# Substitutions in a minibinder against a Nocardia recombinase-domain protein

The target was a resolvase/invertase-type recombinase catalytic domain-containing protein from Nocardia.

Target sequence: MSFYHFAPALGYLRADLSGIRQPWDEIRMRHLAPRLGYNLRKTIVFTAATTHRIERLLDQVDRHGAEAVFVPGRHHLDGQLEVLREHVGVVIDLDDELRAGRRPRAPRAERGLSGVWKWITG

Starting binder sequence: MTMKEKLAELNREFSALQEKAMADQYRKNGVEDPDGLSDEEFAELAAIMDAAFADYERQKRAIEA

This is the structural model for those sequences.
């Protein structure tokens, strides 16, 4: 008999790249992970001053048995997205998920009833 | 005031605005954390945050110019 279990995952970000966005980046990961079937164990936070960042991330993946890594954007990975993907198998890039995987077809709100379509210009 | 001081003030103001925006969205929808928001409710918060970050970046660039 087994319980339903979400697969383990880690978040990863560079604080110097997230900057003021870091709380929002972390919240987006926490909201998205369970919707994709992942248990987000923790978020690893490094900075520009942290040495051997990707090697240390891979070690954390192994220590936690992580099956995915979530990042706010691939630019956090020091250009080594493919190295990480080869090791962990699944890398979720939040910016890419919002841009590429979230292009809905014409929404119903465009049907032109008395409720007027409203854009935020600017 | 120096560039560093202006940036620190902007960051402080934005951090407060960010915290308030998230807390207001939680209170509006009767939840205590982001896990409790529906996908539609979270999308509303995301739109608010996207607009806020765009404004923050504009102000930051103006200070750094």
């Amino acid at each position: 008999m087994s319980f339903y279990h979400f697969a383990p995952a880690l978040g990863y970000l560079r604080a110097d790249l997230s900057g003021i966005r870091q709380p929002w980046d972390e919240i987006r990961m926490r909201h998205l992970a369970p919707r994709l079937g992942y248990n987000l164990r923790k978020t690893i936070v490094f900075t520009a001053a942290t040495t051997h960042r990707i090697e240390r991330l891979l070690d954390q993946v192994d220590r936690h048995g992580a099956e995915a890594v979530f990042v706010p954007g691939r630019h956090h990975l020091d250009g080594q997205l493919e190295v990480l993907r080869e090791h962990v198998g699944v890398v979720i890039d939040l910016d890419d998920e919002l841009r590429a995987g979230r292009r809905p077809r014409a929404p119903r709100a465009e049907r032109g009833l008395s409720g007027v379509w409203k854009w935020i210009t600017g | 005031m120096t560039m560093k001081e202006k940036l620190a003030e902007l960051n402080r103001e934005f951090s407060a605005l960010q915290e308030k925006a998230m807390a207001d969205q939680y209170r509006k929808n009767g939840v205590e954390d982001p896990d409790g928001l529906s996908d539609e409710e979270f999308a509303e918060l995301a739109a608010i945050m996207d607009a806020a970050f765009a404004d923050y970046e504009r102000q930051k660039r103006a200070i750094e110019a």

All structures and binding effects described here were computed rather than measured, and may be mistaken.

## D35Y

The first candidate placed tyrosine in the loop between the binder's two helices, where Asp35 only grazed target Arg30 and His31. D35Y left predicted binding level with the starting design, which remained the baseline. Tyr35 rested against Arg30 and the binder shifted, but this added packing apparently offered no net benefit.

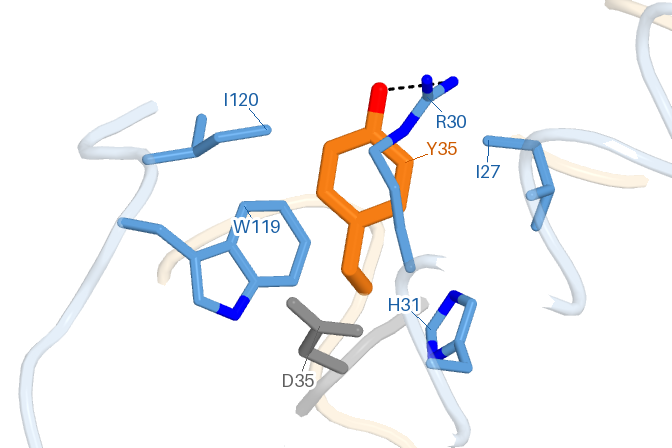
D35Y near target Ile27, Arg30 and His31, with the old side chain in gray, the new one in orange and target residues in blue. Here and below, any dashes link polar atoms that lie close in one sampled model; only those that persist from model to model count as bonds in the text.

## A46V

Ala46, in the binder's second helix, lay against target Trp24. When A46V was introduced into the baseline, predicted binding held steady, and the substitution was not kept. Valine reached target Leu98 as well as Trp24. As the binder moved, its Met22 met Trp24 and its Ala43 met target Arg103, while its Gln18 and Phe53 left target Pro23 and Ile20, respectively. The gains and losses may have cancelled.

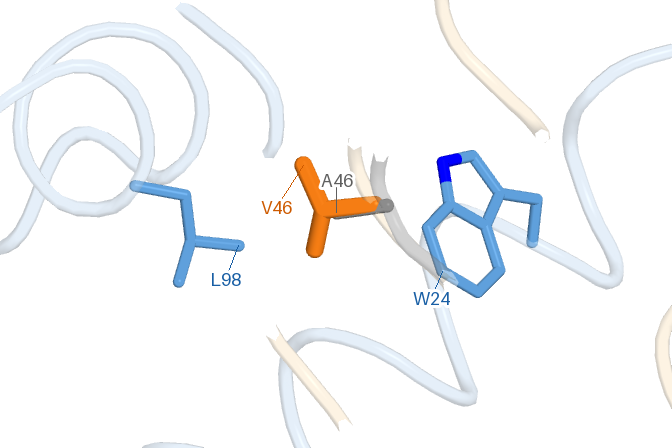
A46V beside target Trp24 and Leu98.

## F53Q

Phe53, farther along the second helix, set its ring against target Ile20, Arg21 and Trp24. The sequence containing F53Q was predicted to bind more loosely than the baseline, so phenylalanine stayed. In the altered pose, glutamine only brushed Arg21. A flexible, polar amide probably could not replace the broad nonpolar face that had spanned this patch.

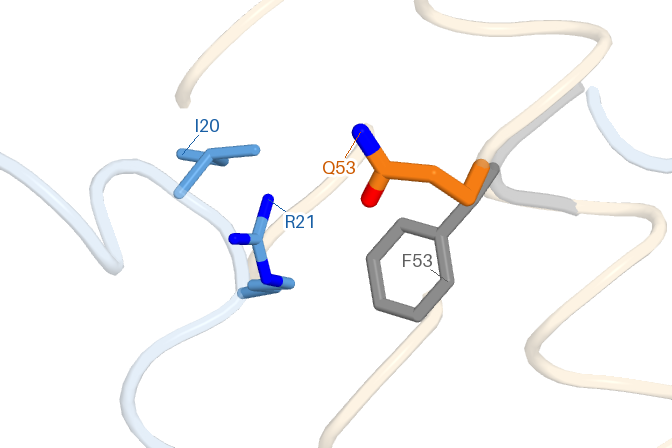
F53Q with target Ile20 and Arg21.

## A46L

Leucine next replaced binder Ala46, whose methyl group touched target Trp24. With A46L, the binder's modelled hold on the target was essentially unchanged, and the baseline stood. Leu46 contacted Trp24 and target Leu98. The pose shifted, bringing binder Pro34 against target Arg30 and binder Asp35 into a salt bridge with it, while binder Gln18 left target Pro23. Reaching Leu98 again seemed to be worth little.

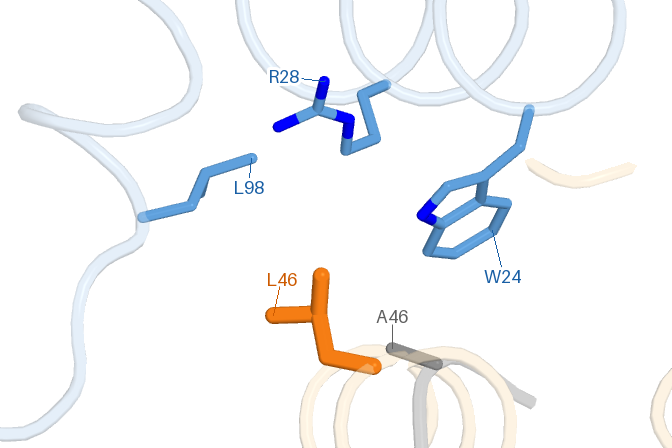
A46L among target Trp24, Arg28 and Leu98.

## F42T+Y56V

This candidate exchanged two aromatic residues of the second helix for small, branched ones. Phe42 had nestled among target Trp24, Ile27, Arg28 and His31, and Tyr56 had leaned on target Ile20. Carrying F42T+Y56V, the binder was expected to attach far less firmly, and the pair was rejected.

No reliable pose emerged, so new contacts could not be assigned. Losing both rings probably removed much buried surface, and threonine and valine are also modest helix formers. The damage could not be apportioned between the substitutions.

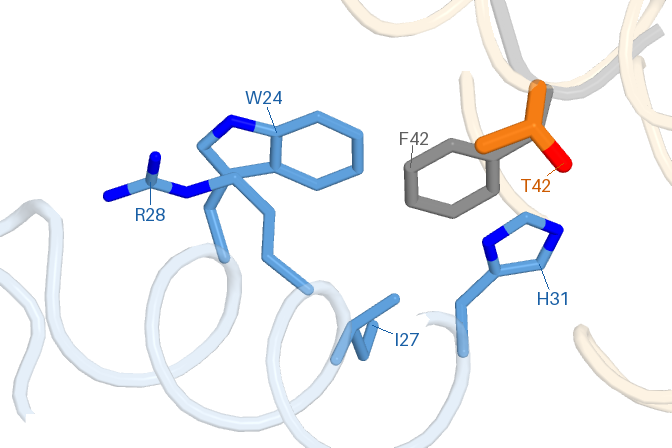
F42T overlaid on the earlier pose, with target Trp24, Ile27, Arg28 and His31.

## A46W

Tryptophan, the largest side chain, took the place of binder Ala46 next to target Trp24. With A46W, the binder ranked alongside the baseline in predicted binding, and alanine was retained. The indole touched target Trp24, Arg28 and Leu98, while the binder moved and its Gln18 lost contact with target Pro23. The site appeared open enough to accept bulk without rewarding it.

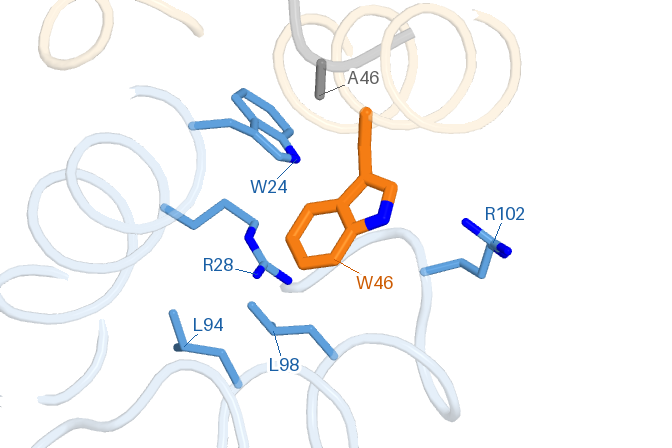
A46W with target Trp24, Arg28, Leu94, Leu98 and Arg102.

## N11G

Asn11, in the binder's first helix, rested on target Ile20. N11G left computed binding flat against the baseline and was not carried forward. Glycine scarcely reached Ile20, but in the shifted pose binder Pro34 met target Arg30, and binder Leu37 gained a backbone hydrogen bond to target His31. Either the asparagine contributed little or these loop contacts made up for it.

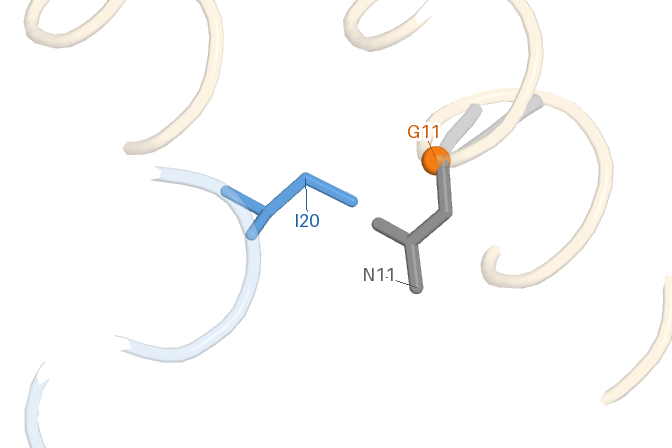
N11G beside target Ile20.

## Y56R

Binder Tyr56 lay against target Ile20 from the second helix. When Y56R was introduced, predicted binding declined, and the baseline was kept. Arginine still touched Ile20, but the pose changed: binder Phe53 lost its own contact with Ile20, although binder Pro34 gained one with target Arg30. A charged, flexible chain was probably a poorer cover for isoleucine than a ring, and positive charge may have been unwelcome near this arginine-rich surface.

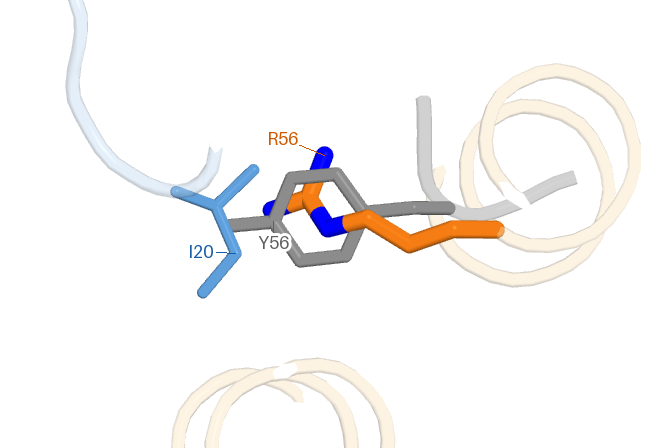
Y56R beside target Ile20.

## Q18M+S38T

Gln18, in the first helix, hydrogen-bonded to the backbone of target Ile20 and touched target Pro23, while Ser38 in the binder's loop skimmed target His31. The sequence containing Q18M+S38T was predicted to bind about as tightly as the baseline and was set aside.

In the shifted pose, methionine kept the Pro23 contact without the hydrogen bond, and Thr38 remained marginal. The bond seemed replaceable here, although neither substitution was examined alone.

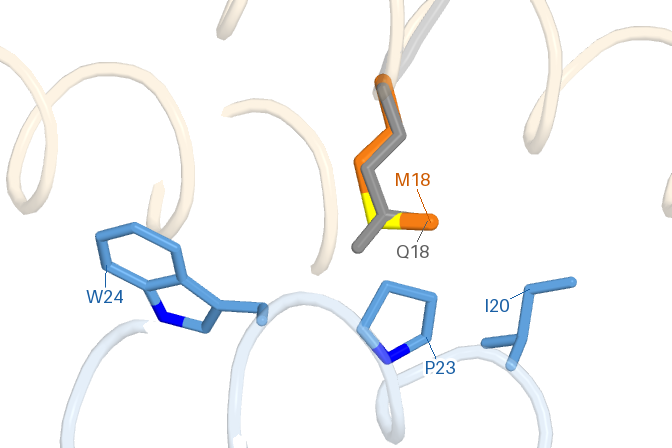
Q18M with target Ile20, Pro23 and Trp24.

## E19Q+E41Q

Binder Glu19 and Glu41, in the first and second helices respectively, had no lasting contact with the target. With E19Q+E41Q, the binder's predicted hold tightened, and this candidate became the baseline.

Neither glutamine made a steady contact, though binder Pro34 now lay against target Arg30. That contact had appeared before without benefit, so the contacts did not explain the gain. Removing two negative charges might have eased repulsion within the acidic binder, but neither substitution could be credited separately.

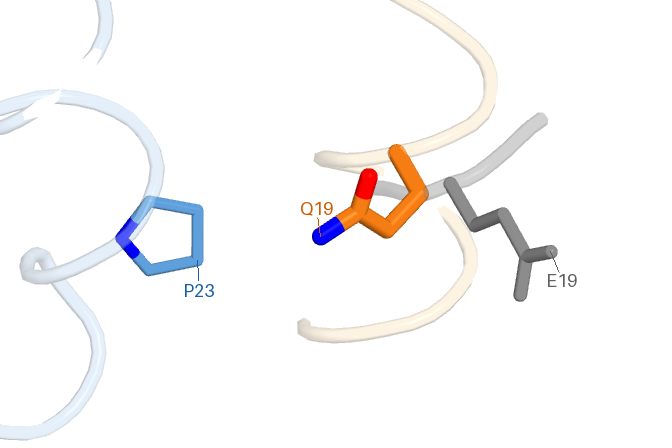
E19Q with target Pro23.

## F14Q+F42Y

Phe14, in the first helix, touched target Ile20, and binder Phe42 contacted target Trp24, Ile27, Arg28 and His31. With F14Q+F42Y, the binder was predicted to rank level with the new baseline, and both phenylalanines stayed.

Gln14 still reached Ile20, whereas Tyr42 kept only Trp24 and His31. The binder shifted, its Asn11 leaving Ile20 and its Gln18 losing both target Pro23 and a hydrogen bond to the Trp24 backbone. Keeping a ring at position 42 may have preserved the essential packing, though opposing effects of the two substitutions could not be excluded.

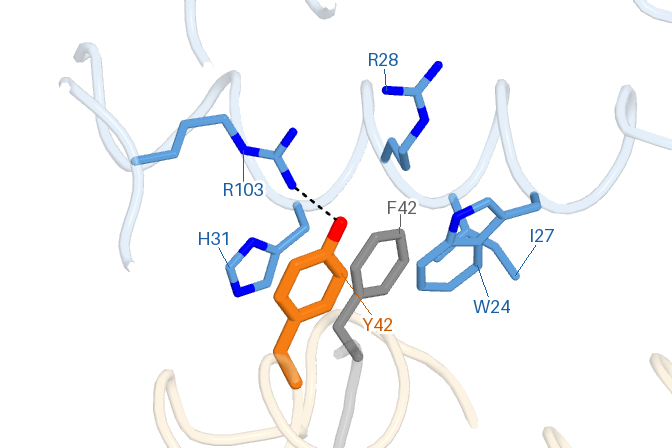
F42Y among target Trp24, Ile27, Arg28 and His31.

## F53A

This substitution cut binder Phe53, which bridged target Ile20, Arg21 and Trp24, back to a methyl group. Carrying F53A, the binder was expected to attach less firmly, and the candidate was dropped. Alanine retained only Arg21, which binder Phe14 now also touched. Together with F53Q, the result suggested that this position needed a large nonpolar side chain able to reach across the patch.

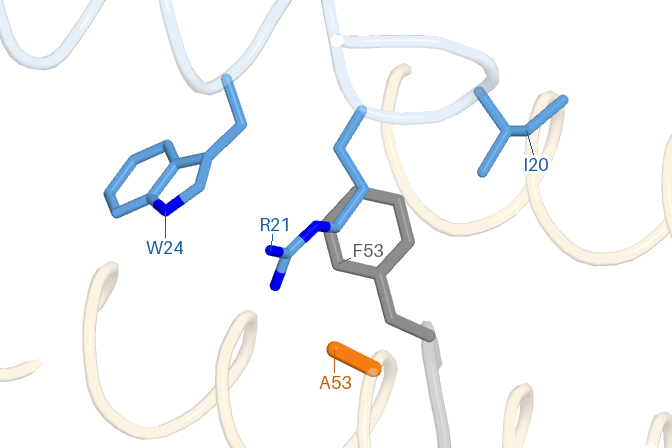
F53A with target Ile20, Arg21 and Trp24.

## S15A

Ser15, in the first helix, made only glancing contact with target Ile20. S15A left predicted binding even with the baseline and was not adopted. Alanine had no persistent partner, and binder Asn11 slipped off Ile20 as the pose changed. The serine hydroxyl probably did little for recognition.

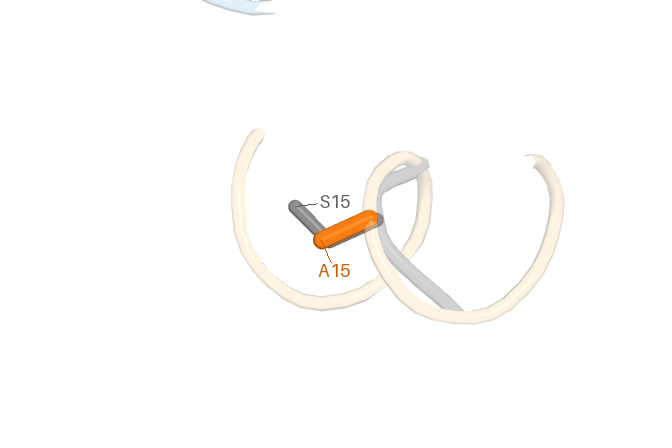
S15A, with no target residue close enough to be drawn.

## D35E

Glutamate lengthened the acidic side chain at binder position 35, where aspartate lay at the fringe of target Arg30, His31, Pro34 and Arg35. When D35E was introduced, predicted binding improved, and the substitution joined E19Q+E41Q in the baseline.

Glu35 lay along Arg30, formed a salt bridge with it and made a backbone hydrogen bond to target Arg35. The extra methylene probably allowed these interactions to form together. The combination seemed to matter, since neither the packing of Tyr35 nor the Asp35 salt bridge seen with A46L had come with a gain.

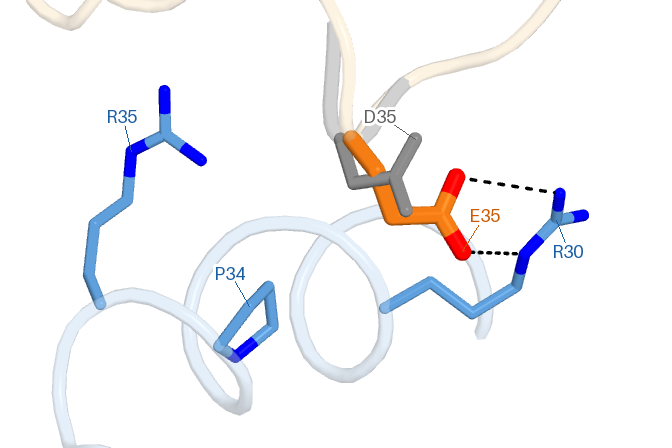
D35E with target Arg30, Pro34 and Arg35.

## F14W

Tryptophan enlarged the ring of binder Phe14, which sat against target Ile20. The sequence containing F14W was computed to bind more loosely than the baseline and was discarded. Trp14 still touched Ile20, but the binder moved and its Asn11 lost that contact. The same loss had been tolerated in other candidates, so an awkward fit of the bulkier indole was the likelier cause.

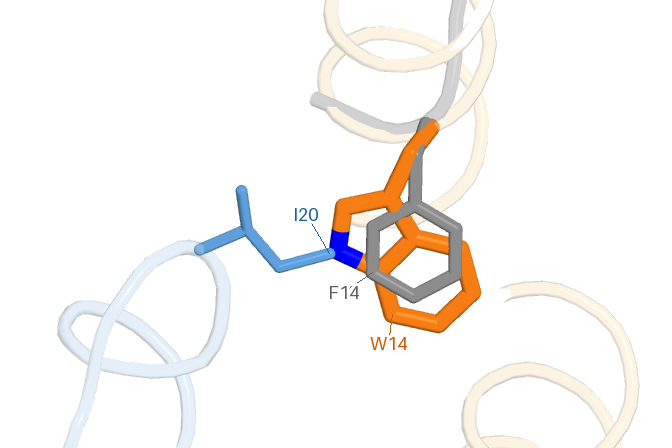
F14W beside target Ile20.

## M22F

Met22, in the first helix, touched target Ile27. With M22F, the binder's modelled hold on the target tightened, and the substitution was taken into the baseline. Phenylalanine kept Ile27 and extended to target Pro23 and Trp24. Its flat, rigid ring probably covered this nonpolar stretch of the target's helix more fully than the narrow methionine chain had.

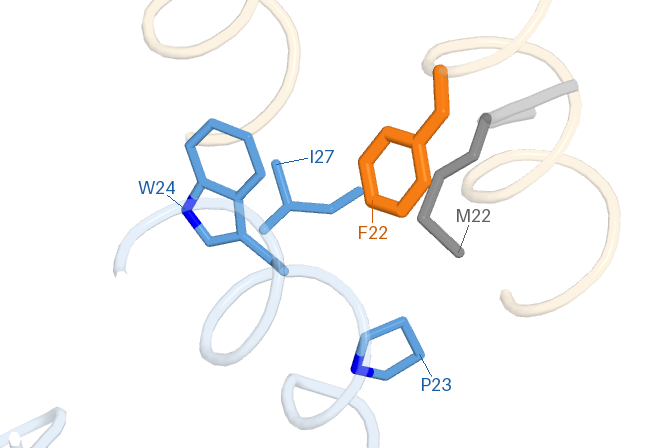
M22F with target Pro23, Trp24 and Ile27.

## A46L revisited

Binder Ala46 still lay against target Trp24 when leucine was tried in the updated baseline. Carrying A46L, the binder was expected to attach with about equal firmness, so alanine remained. Leucine again added target Leu98. A backbone hydrogen bond to target His31 passed from binder Leu37 to binder Pro34, and binder Phe14 and Leu17 lost contact with target Trp117. Extra bulk here seemed once more to redistribute contacts without net profit.

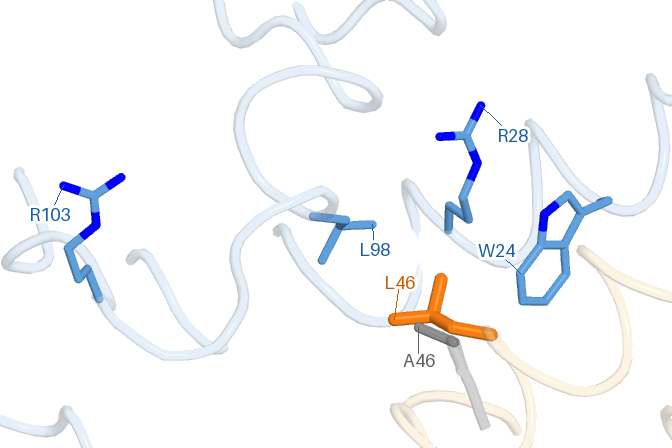
A46L with target Trp24, Arg28, Leu98 and Arg103.

## The final design and the target's preferences

The best design carried E19Q+M22F+D35E+E41Q. It ranked far above the starting design in predicted binding, and its interface was modelled with confidence.

Final binder sequence: MTMKEKLAELNREFSALQQKAFADQYRKNGVEDPEGLSDEQFAELAAIMDAAFADYERQKRAIEA

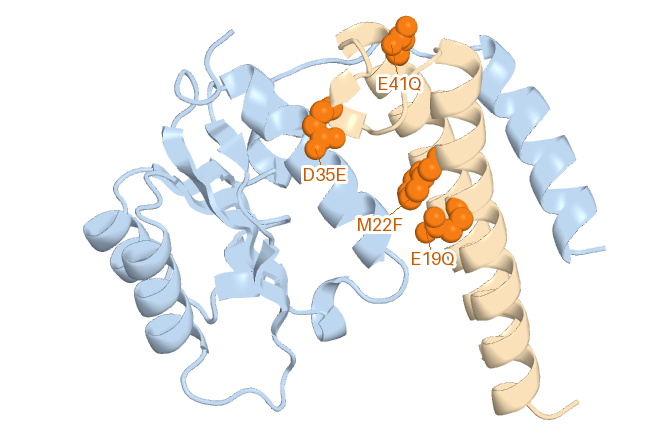
The final complex, with the target in pale blue, the binder in pale orange and the side chains that differ from the start as orange spheres.

The predictions favored broad nonpolar cover over target Ile20, Pro23, Trp24 and Ile27. The clearest cases were phenylalanine at binder positions 22 and 53, followed by tyrosine at 56. A ring at 42 also appeared useful, although that position was only changed in pairs. Binder Leu45 and Met49 completed the packing around Trp24, while binder Phe14 and Gln18 engaged Ile20. The final model also placed binder Leu10, Phe14, Leu17, Asp55 and Gln59 against target Trp117, a patch whose contribution was never isolated.

Beside the nonpolar core, the predictions favored an acid long enough to lie along target Arg30 and pair with it, as binder Glu35 did. Binder Asp39 formed a salt bridge with target Arg35 but was never varied. Away from direct contact, neutral glutamines at binder positions 19 and 41 were preferred, as a pair, to glutamates.

The changes to avoid in the binder were a small or polar residue at 53, arginine at 56, tryptophan at 14 and the joint loss of the rings at 42 and 56. Enlarging position 46 or trimming positions 11 and 15 made little predicted difference. Added contact was rewarded most clearly where it extended cover of the central nonpolar patch or combined packing with a complementary charge.